Substitutions in a minibinder against a DUF3263 protein

The target is a DUF3263 domain-containing protein from Actinomycetes, and the sequence used may be one domain of it.

Target sequence: MTIQQTRHAAPCLSPGPPLDVVAWRVCRLREAGFPAALAETLAHQRVDLHALLQLVDAGCPPELAARILSPLDDPWSSR

Starting minibinder, 76 residues: SSEEANLRAMRRVLRLSRRYERKAKAKGSARALSLVRLFRQALRKNGPRMAREILAAMMAMMRKVLGLPADADADD

Computed backbone of the complex, before any changes:
């Protein structure tokens, strides 16, 4: 019986540097209220995580924040 | 007429963003300044098509962040 309360939700406050940056970004977005699929999508994009969290903290719906801040053409935006 | 409404919203975003920027500077609020810049960037990225959504979001969020009354922008 090694699994009690193992559904620990938040590795995003780990004390050291994150070994998996994408997992850390997903965790932060989900903590802020982003749906899991949207958080996963955004975590892989070159979107400013701080900006996303600022908008949602100020009351912006997560889907609107993502639409506003997501890159228009992310794979090719930096050519 | 939908295009006309988008253009009116875009002009209002631009005007209100300058007013919010002045208020943010007066309060020394780096958070408010960052939000104004994000809303301007969002308008440039998305164009007039999203201007009404951006306007509504900007007004609601800047009012909260700057502590403005609910009708502070009604005279516009």
């Amino acid at each position: 019986m090694t699994i009690q309360q193992t559904r620990h939700a938040a590795p995003c406050l780990s004390p050291g540097p994150p070994l998996d940056v994408v997992a850390w970004r997903v965790c932060r977005l989900r903590e802020a209220g982003f749906p899991a699929a949207l958080a996963e999508t955004l975590a892989h994009q070159r979107v400013d995580l701080h900006a996303l969290l600022q908008l949602v903290d100020a009351g912006c719906p997560p889907e609107l924040a993502a639409r506003i801040l997501s890159p228009l053409d992310d794979p090719w935006s930096s050519r | 007429s939908s295009e006309e409404a988008n253009l009116r919203a875009m002009r209002r975003v631009l005007r209100l963003s300058r007013r919010y920027e002045r208020k943010a500077k007066a309060k020394g609020s780096a958070r408010a300044l960052s939000l104004v810049r994000l809303f301007r960037q969002a308008l440039r990225k998305n164009g007039p098509r999203m201007a009404r959504e951006i306007l509504a979001a900007m007004m609601a969020m800047m009012r909260k962040v700057l502590g403005l009354p609910a009708d502070a922008d009604a005279d516009d």

The site on the target combines helical residues (Ala51, Gln54, Leu55, Asp57, Ala58, Leu64, Arg67, Ile68 and Leu69) with loop residues (Asp48, Gly59, Cys60, Ser70, Pro71 and Leu72). The binder meets this mixture of hydrophobic and polar groups with its second helix, where every substitution lies unless stated otherwise. All structures and outcomes here are computed, so the verdicts reflect predicted interface scores and not measured affinities. Each round alters the running best, which at first is the starting design.

1. What does S34H+K45M+N46W do to the starting design? It makes it inferior by the score. The binder's Lys45 hydrogen-bonds to the backbone of target Ser70 and lies against Pro71 and Leu72, while binder Ser34 and Asn46 only graze the site. Methionine cannot form that bond, which may matter, but the variant has no reliable pose and the three effects cannot be separated.

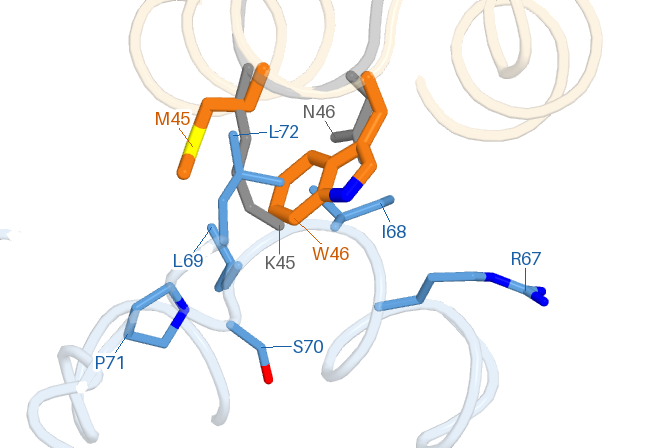
K45M+N46W laid onto the earlier pose, with old side chains gray, new ones orange and target residues Arg67 to Leu72 blue. Throughout, dashed lines are the polar contacts of just the one model drawn; the description keeps to bonds found in a majority of the models.

2. How does R31M+L35V+A42T fare? By the score, it is inferior to the start. Methionine removes the charge that lets binder Arg31 pair with target Asp57. Valine shortens a side chain resting on target Gln54 and Leu55, and threonine adds a polar branch beside target Ile68. Any of these could contribute, though the new contacts cannot be modelled with confidence.

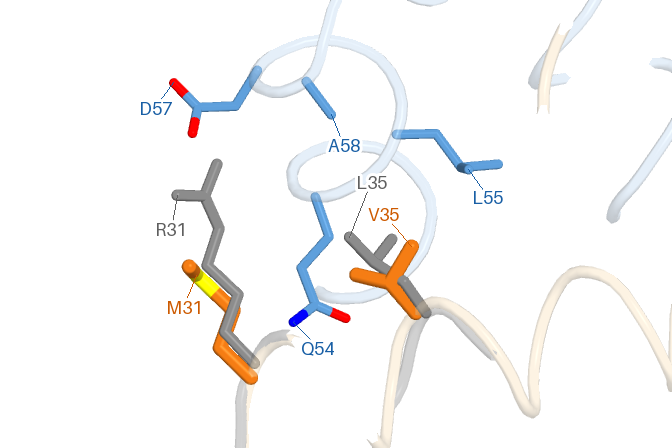
R31M+L35V laid onto the earlier pose, with target Gln54, Leu55, Asp57 and Ala58.

3. What happens with R31K alone? The score is essentially level, and the start remains the running best. Lysine keeps the positive charge that arginine presents to target Asp57, a plausible reason for the tie. The pose is too uncertain to show whether the salt bridge survives.

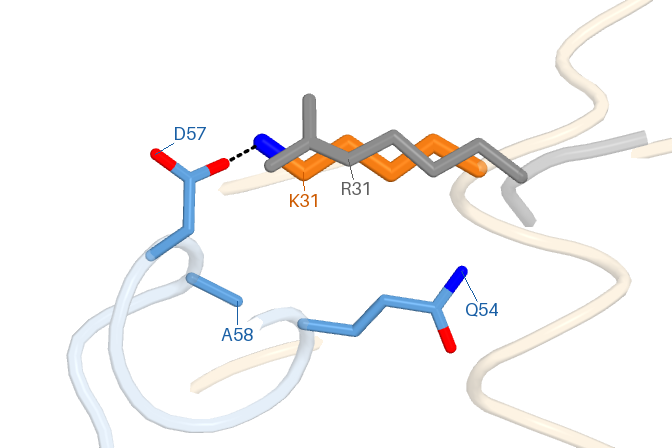
R31K beside target Gln54, Asp57 and Ala58.

4. Where does L38K leave the design? It scores about the same and is not kept. The binder's Leu38 rests on target Ala51. Although lysine ends in a charge, its long hydrocarbon stem might stand in for leucine, an inference with no dependable pose to support it.

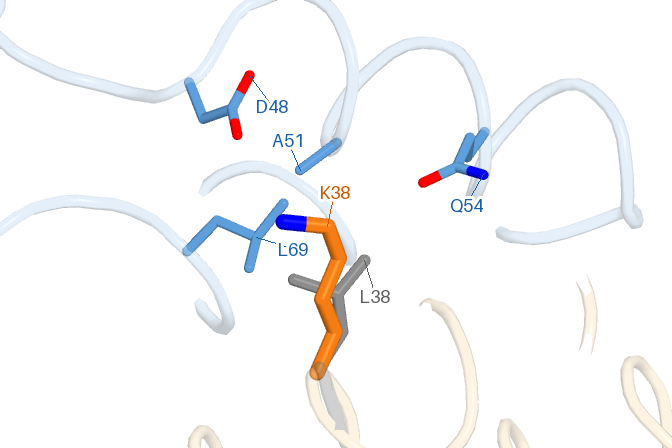
L38K laid onto the earlier pose, among target Asp48, Ala51, Gln54 and Leu69.

5. And what of L38A, at the same position? This variant is inferior by the score. Its placement is uncertain, but a lone methyl group probably offers target Ala51 too little surface, whereas leucine and lysine both have more carbon to lay against it.

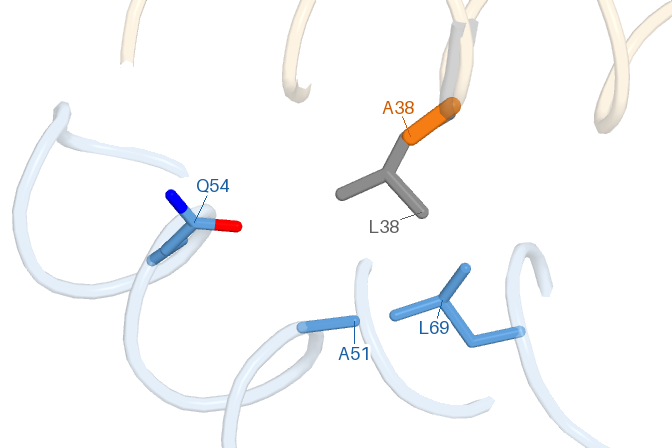
L38A laid onto the earlier pose, near target Ala51, Gln54 and Leu69.

6. What comes of L38V+M61I+K64R? It is far superior by the score and becomes the running best. Where leucine meets only target Ala51, the binder's Val38 also reaches target Leu55 and Leu69, suggesting that a compact, branched shape fits this hydrophobic patch. Binder Ile61 keeps methionine's contact with target Cys60 but gives up Leu55 and Ala58. Binder Arg64 hydrogen-bonds to the backbone of target Ala58, a residue that lysine only brushes. Elsewhere, binder Gln41 gains a hydrogen bond to target Asp48. All three substitutions carry forward, and none can be credited alone.

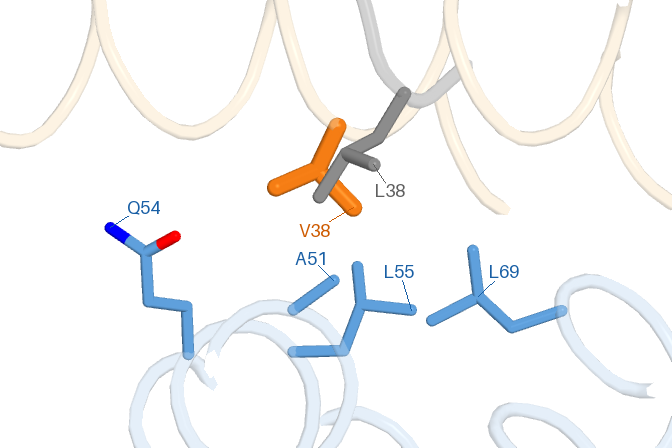
L38V among target Ala51, Gln54, Leu55 and Leu69.

7. How does S17A+V38I+F39M compare with this new running best? The score ranks it inferior. Binder position 17, in the first helix, makes no lasting target contact either way. Binder Ile38 trades target Leu69 for Gln54, and binder Met39 holds target Ile68 but loses phenylalanine's contact with Leu55. Binder Arg64 gains contact with target Gly59, while the hydrogen bond to target Asp48 disappears. The rearranged hydrophobic packing may be responsible.

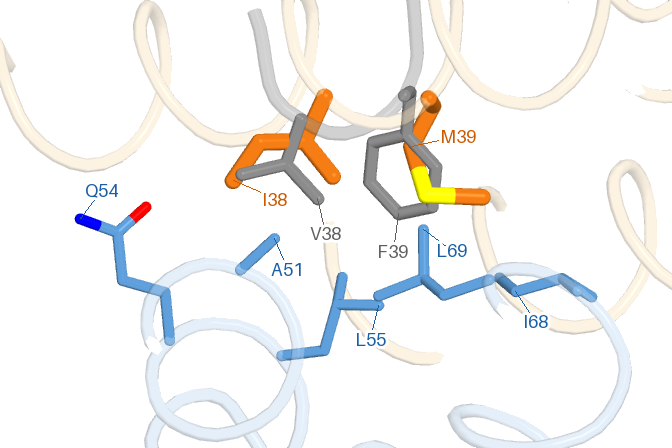
V38I+F39M with target Ala51, Gln54, Leu55, Ile68 and Leu69.

8. What is the effect of A42M? The result is far inferior by the score. The binder's Ala42 sits directly against target Ile68, and with methionine there no trustworthy pose emerges. When a side chain as short as alanine already touches the target, a long one probably has nowhere to go.

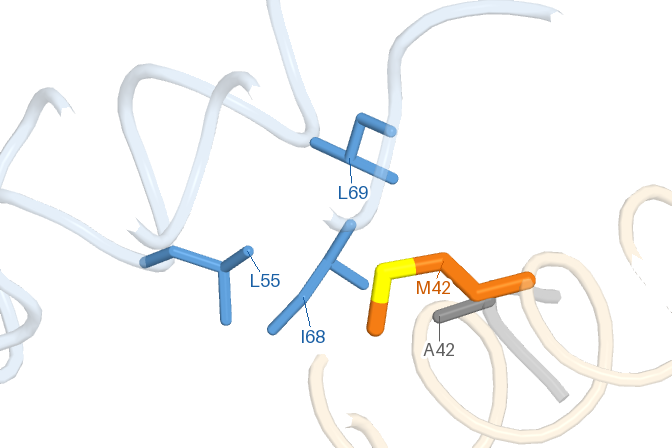
A42M near target Leu55, Ile68 and Leu69.

9. How does the design respond to R31W? By the score, it becomes far inferior. Binder Arg31 holds target Asp57 through both a salt bridge and a hydrogen bond to its backbone. Tryptophan instead leans on target Asp57 and Ala58, and binder Gln41 loses its bond to target Asp48. A bulky, neutral ring seems a poor exchange for charge pairing.

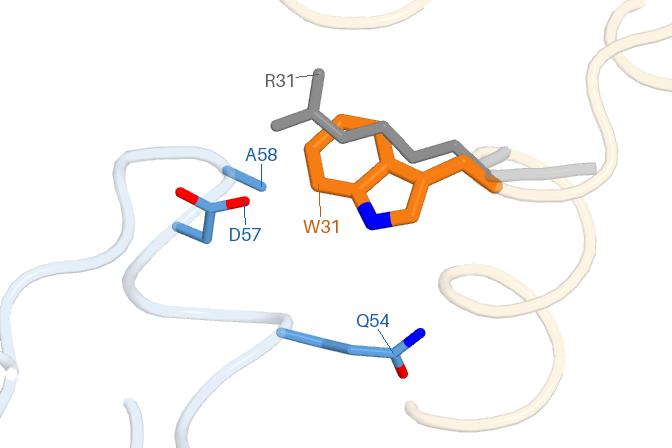
R31W alongside target Gln54, Asp57 and Ala58.

10. What does F39R bring? It gives a design far inferior by the score. The ring of binder Phe39 lies against target Leu55 and Ile68, both hydrophobic. The variant cannot be placed reliably, but the likely difficulty is burying a charge among side chains that cannot compensate for it.

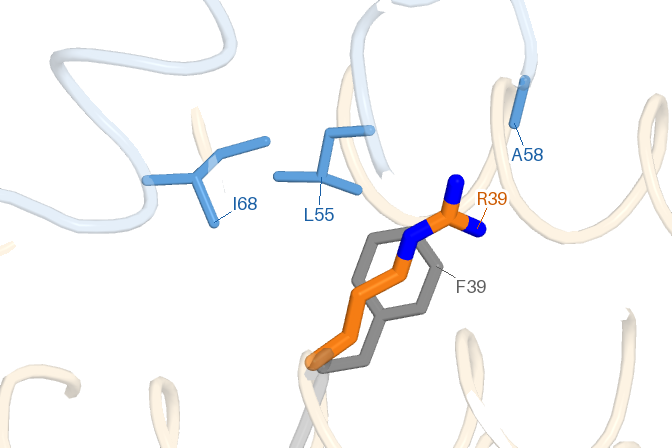
F39R with target Leu55, Ala58 and Ile68.

11. Where does S34T+L35V+I61V rank? It is inferior to the running best by the score. Binder Thr34 meets target Gln54 more fully than serine does, and binder Val61 and Val65 both pick up target Ala58. However, binder Val35 only skims target Gln54, Leu55 and Ala58, which leucine covers. That loss may outweigh the gains, although no round tests L35V alone.

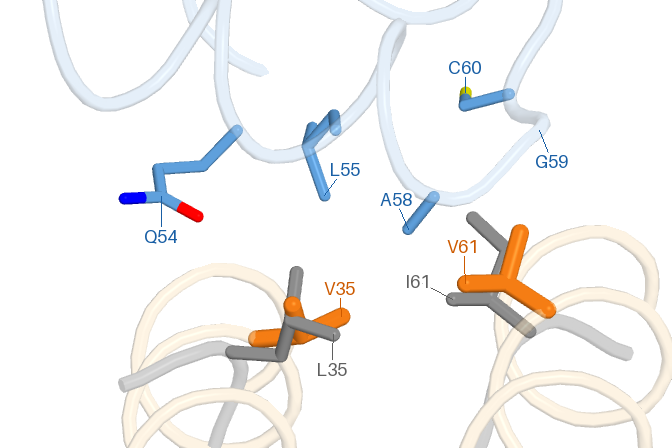
L35V+I61V with target Gln54, Leu55, Ala58, Gly59 and Cys60.

12. What follows from F39N? The score places it far inferior to the running best. Asparagine is small and polar, and presumably cannot replace the broad nonpolar face that phenylalanine offers target Leu55 and Ile68. The prediction settles on no dependable pose.

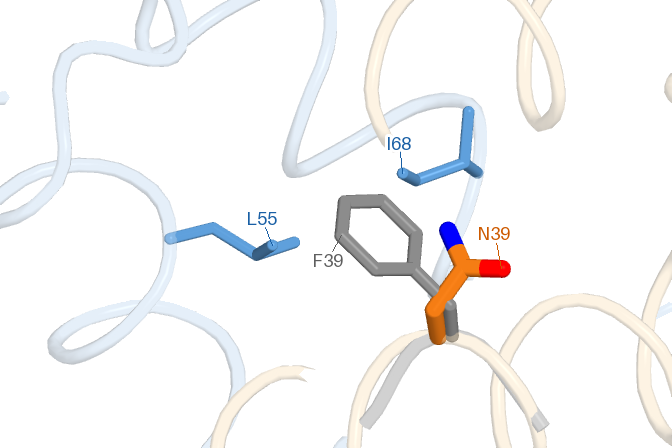
F39N beside target Leu55 and Ile68.

13. How does S34Q+F39M+N46L turn out? It is roughly even by the score, so the running best stands. Binder Gln34, like serine, hardly reaches target Gln54, and binder Met39 again keeps only target Ile68. Binder Leu46 rests on target Arg67 and Ile68, replacing asparagine's hydrogen bonds to the backbone of Ile68 and Ser70. The pose shifts: binder Lys45 now bonds to the backbone of target Arg67, Ile68 and Ser70, while binder Arg31, Leu35 and Val38 lose some contact. Gains and losses appear to cancel.

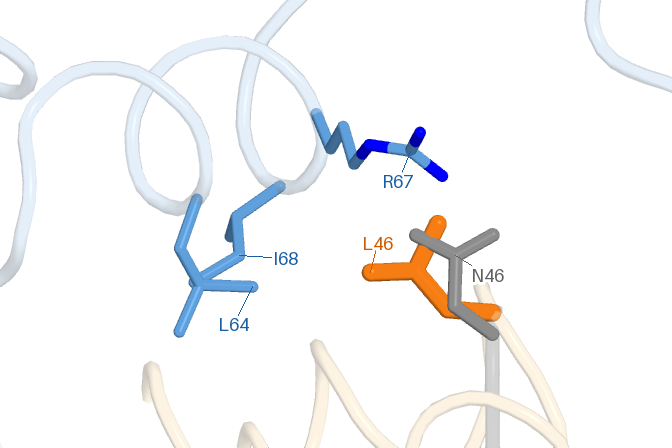
N46L with target Leu64, Arg67 and Ile68, the old binder laid onto the new pose.

14. What is the verdict on Q41I+N46D+E53Q? It is far inferior by the score. In the running best, binder Gln41 bonds to target Asp48, binder Asn46 bonds to the target backbone, and binder Glu53 forms a salt bridge with target Arg67. Isoleucine cannot hydrogen-bond through its side chain, aspartate lacks asparagine's donor, and glutamine has no charge. Without a reliable pose or single substitutions, the blame cannot be divided.

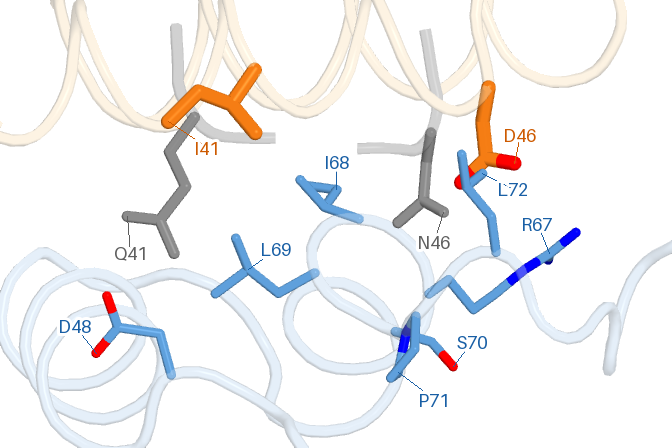
Q41I+N46D with target Asp48 and Arg67 to Leu72.

15. What about R31L+Q41E+N46S? This combination proves inferior by the score. None of the new side chains keeps a steady hold on the target, so the polar links to its Asp57, Asp48, Ile68 and Ser70 go. Binder Val38 also loses target Leu69. Plausibly leucine lacks the needed charge, glutamate is repelled by target Asp48, and serine is too short.

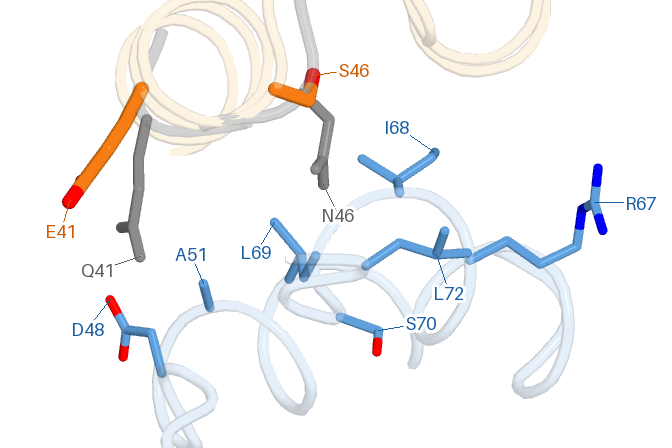
Q41E+N46S with target residues including Asp48, Arg67, Ile68 and Ser70.

16. How does R31M do by itself? By the score, it is inferior. Methionine only grazes target Asp57, with neither arginine's salt bridge nor its backbone hydrogen bond, and binder Gln41 again lets go of target Asp48. Together with the results for lysine and tryptophan, this suggests that positive charge matters here.

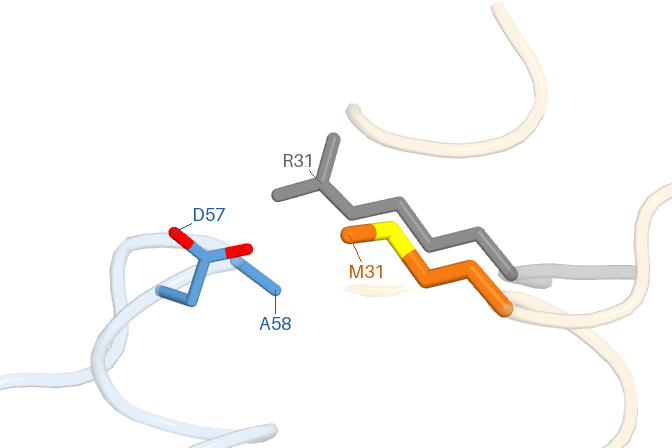
R31M next to target Asp57 and Ala58.

17. What results from F39I+M50F+I54W? The variant is far inferior by the score. Binder Phe39, Met50 and Ile54 all converge on target Ile68, with the first also touching target Leu55 and the second target Arg67. Removing one ring and adding two others may distort this cluster, but no credible pose is available to confirm it.

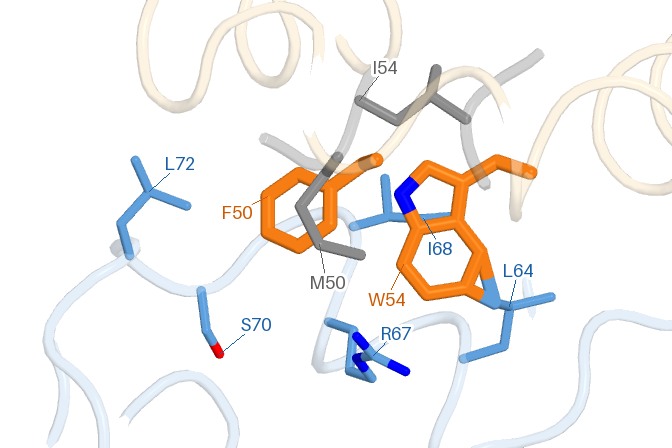
M50F+I54W with target Leu64, Arg67, Ile68, Ser70 and Leu72.

18. Where does A42G take the design? It is superior by the score and becomes the running best. Glycine only brushes target Ile68 and Leu69, whereas alanine presses on Ile68, and binder Phe39 and Met50 lose that target residue too. In exchange, binder Lys45 settles against target Leu69, and binder Asn46 adds a hydrogen bond to the backbone of target Arg67. Removing the methyl group may let the helix sit closer, which would also fit the outcome with methionine.

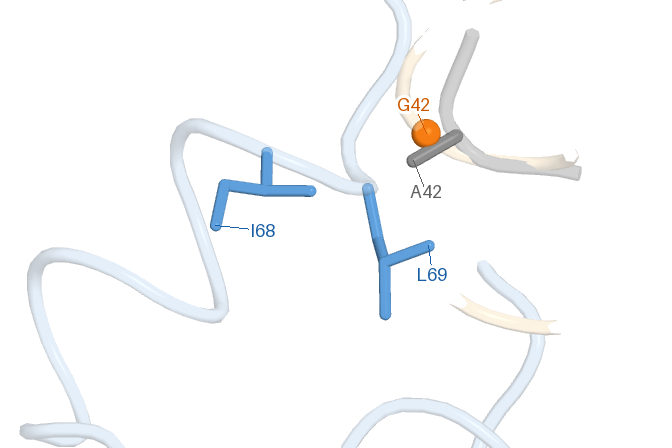
A42G beside target Ile68 and Leu69.

19. What does F39L change? It leaves the design inferior by the score and is not kept. Leucine touches target Leu55, as phenylalanine does, but contacts move elsewhere. Binder Met50 regains target Ile68, binder Ile61 switches from target Cys60 to Ala58, and binder Gln41 and Lys45 lose target Asp48 and Leu69, respectively. The ring may help set how the whole helix lies.

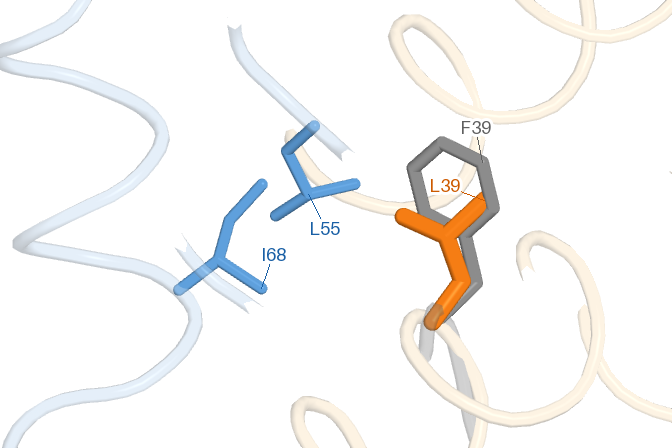
F39L near target Leu55 and Ile68.

The best design overall is that of round 18, which carries L38V+A42G+M61I+K64R. It is far superior to the start by the score, and its interface is predicted with confidence.

Final sequence: SSEEANLRAMRRVLRLSRRYERKAKAKGSARALSLVRVFRQGLRKNGPRMAREILAAMMAIMRRVLGLPADADADD

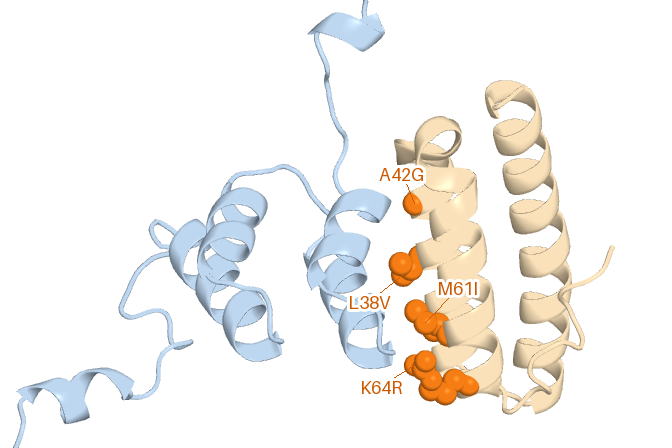
The whole final complex, target pale blue and binder pale orange, with the side chains that differ from the start as orange spheres.

The predictions favor a helix with a closely fitted hydrophobic middle. Binder Leu35 covers target Gln54, Leu55 and Ala58, and a compact Val38 fits among target Ala51, Leu55 and Leu69, though the evidence for both comes from combined substitutions. Phenylalanine is preferred at binder position 39, against target Leu55, and glycine at binder position 42, opposite target Ile68 and Leu69. Binder Met50, Ile54 and Ile61 extend the packing to target Arg67, Ile68 and Cys60, respectively.

Around that middle, the predictions favor matched polar groups, most clearly a positive side chain at binder position 31 facing target Asp57. The best model also has hydrogen bonds from binder Ser34 and Gln41 to target Gln54 and Asp48, respectively, and from binder Asn46 and Arg64 to the target backbone, although no round isolates these positions. For predicted binding, the things to avoid in the binder are a neutral residue at 31, alanine at 38, a polar or charged residue at 39, bulk at 42, and the removal of several polar contacts at once.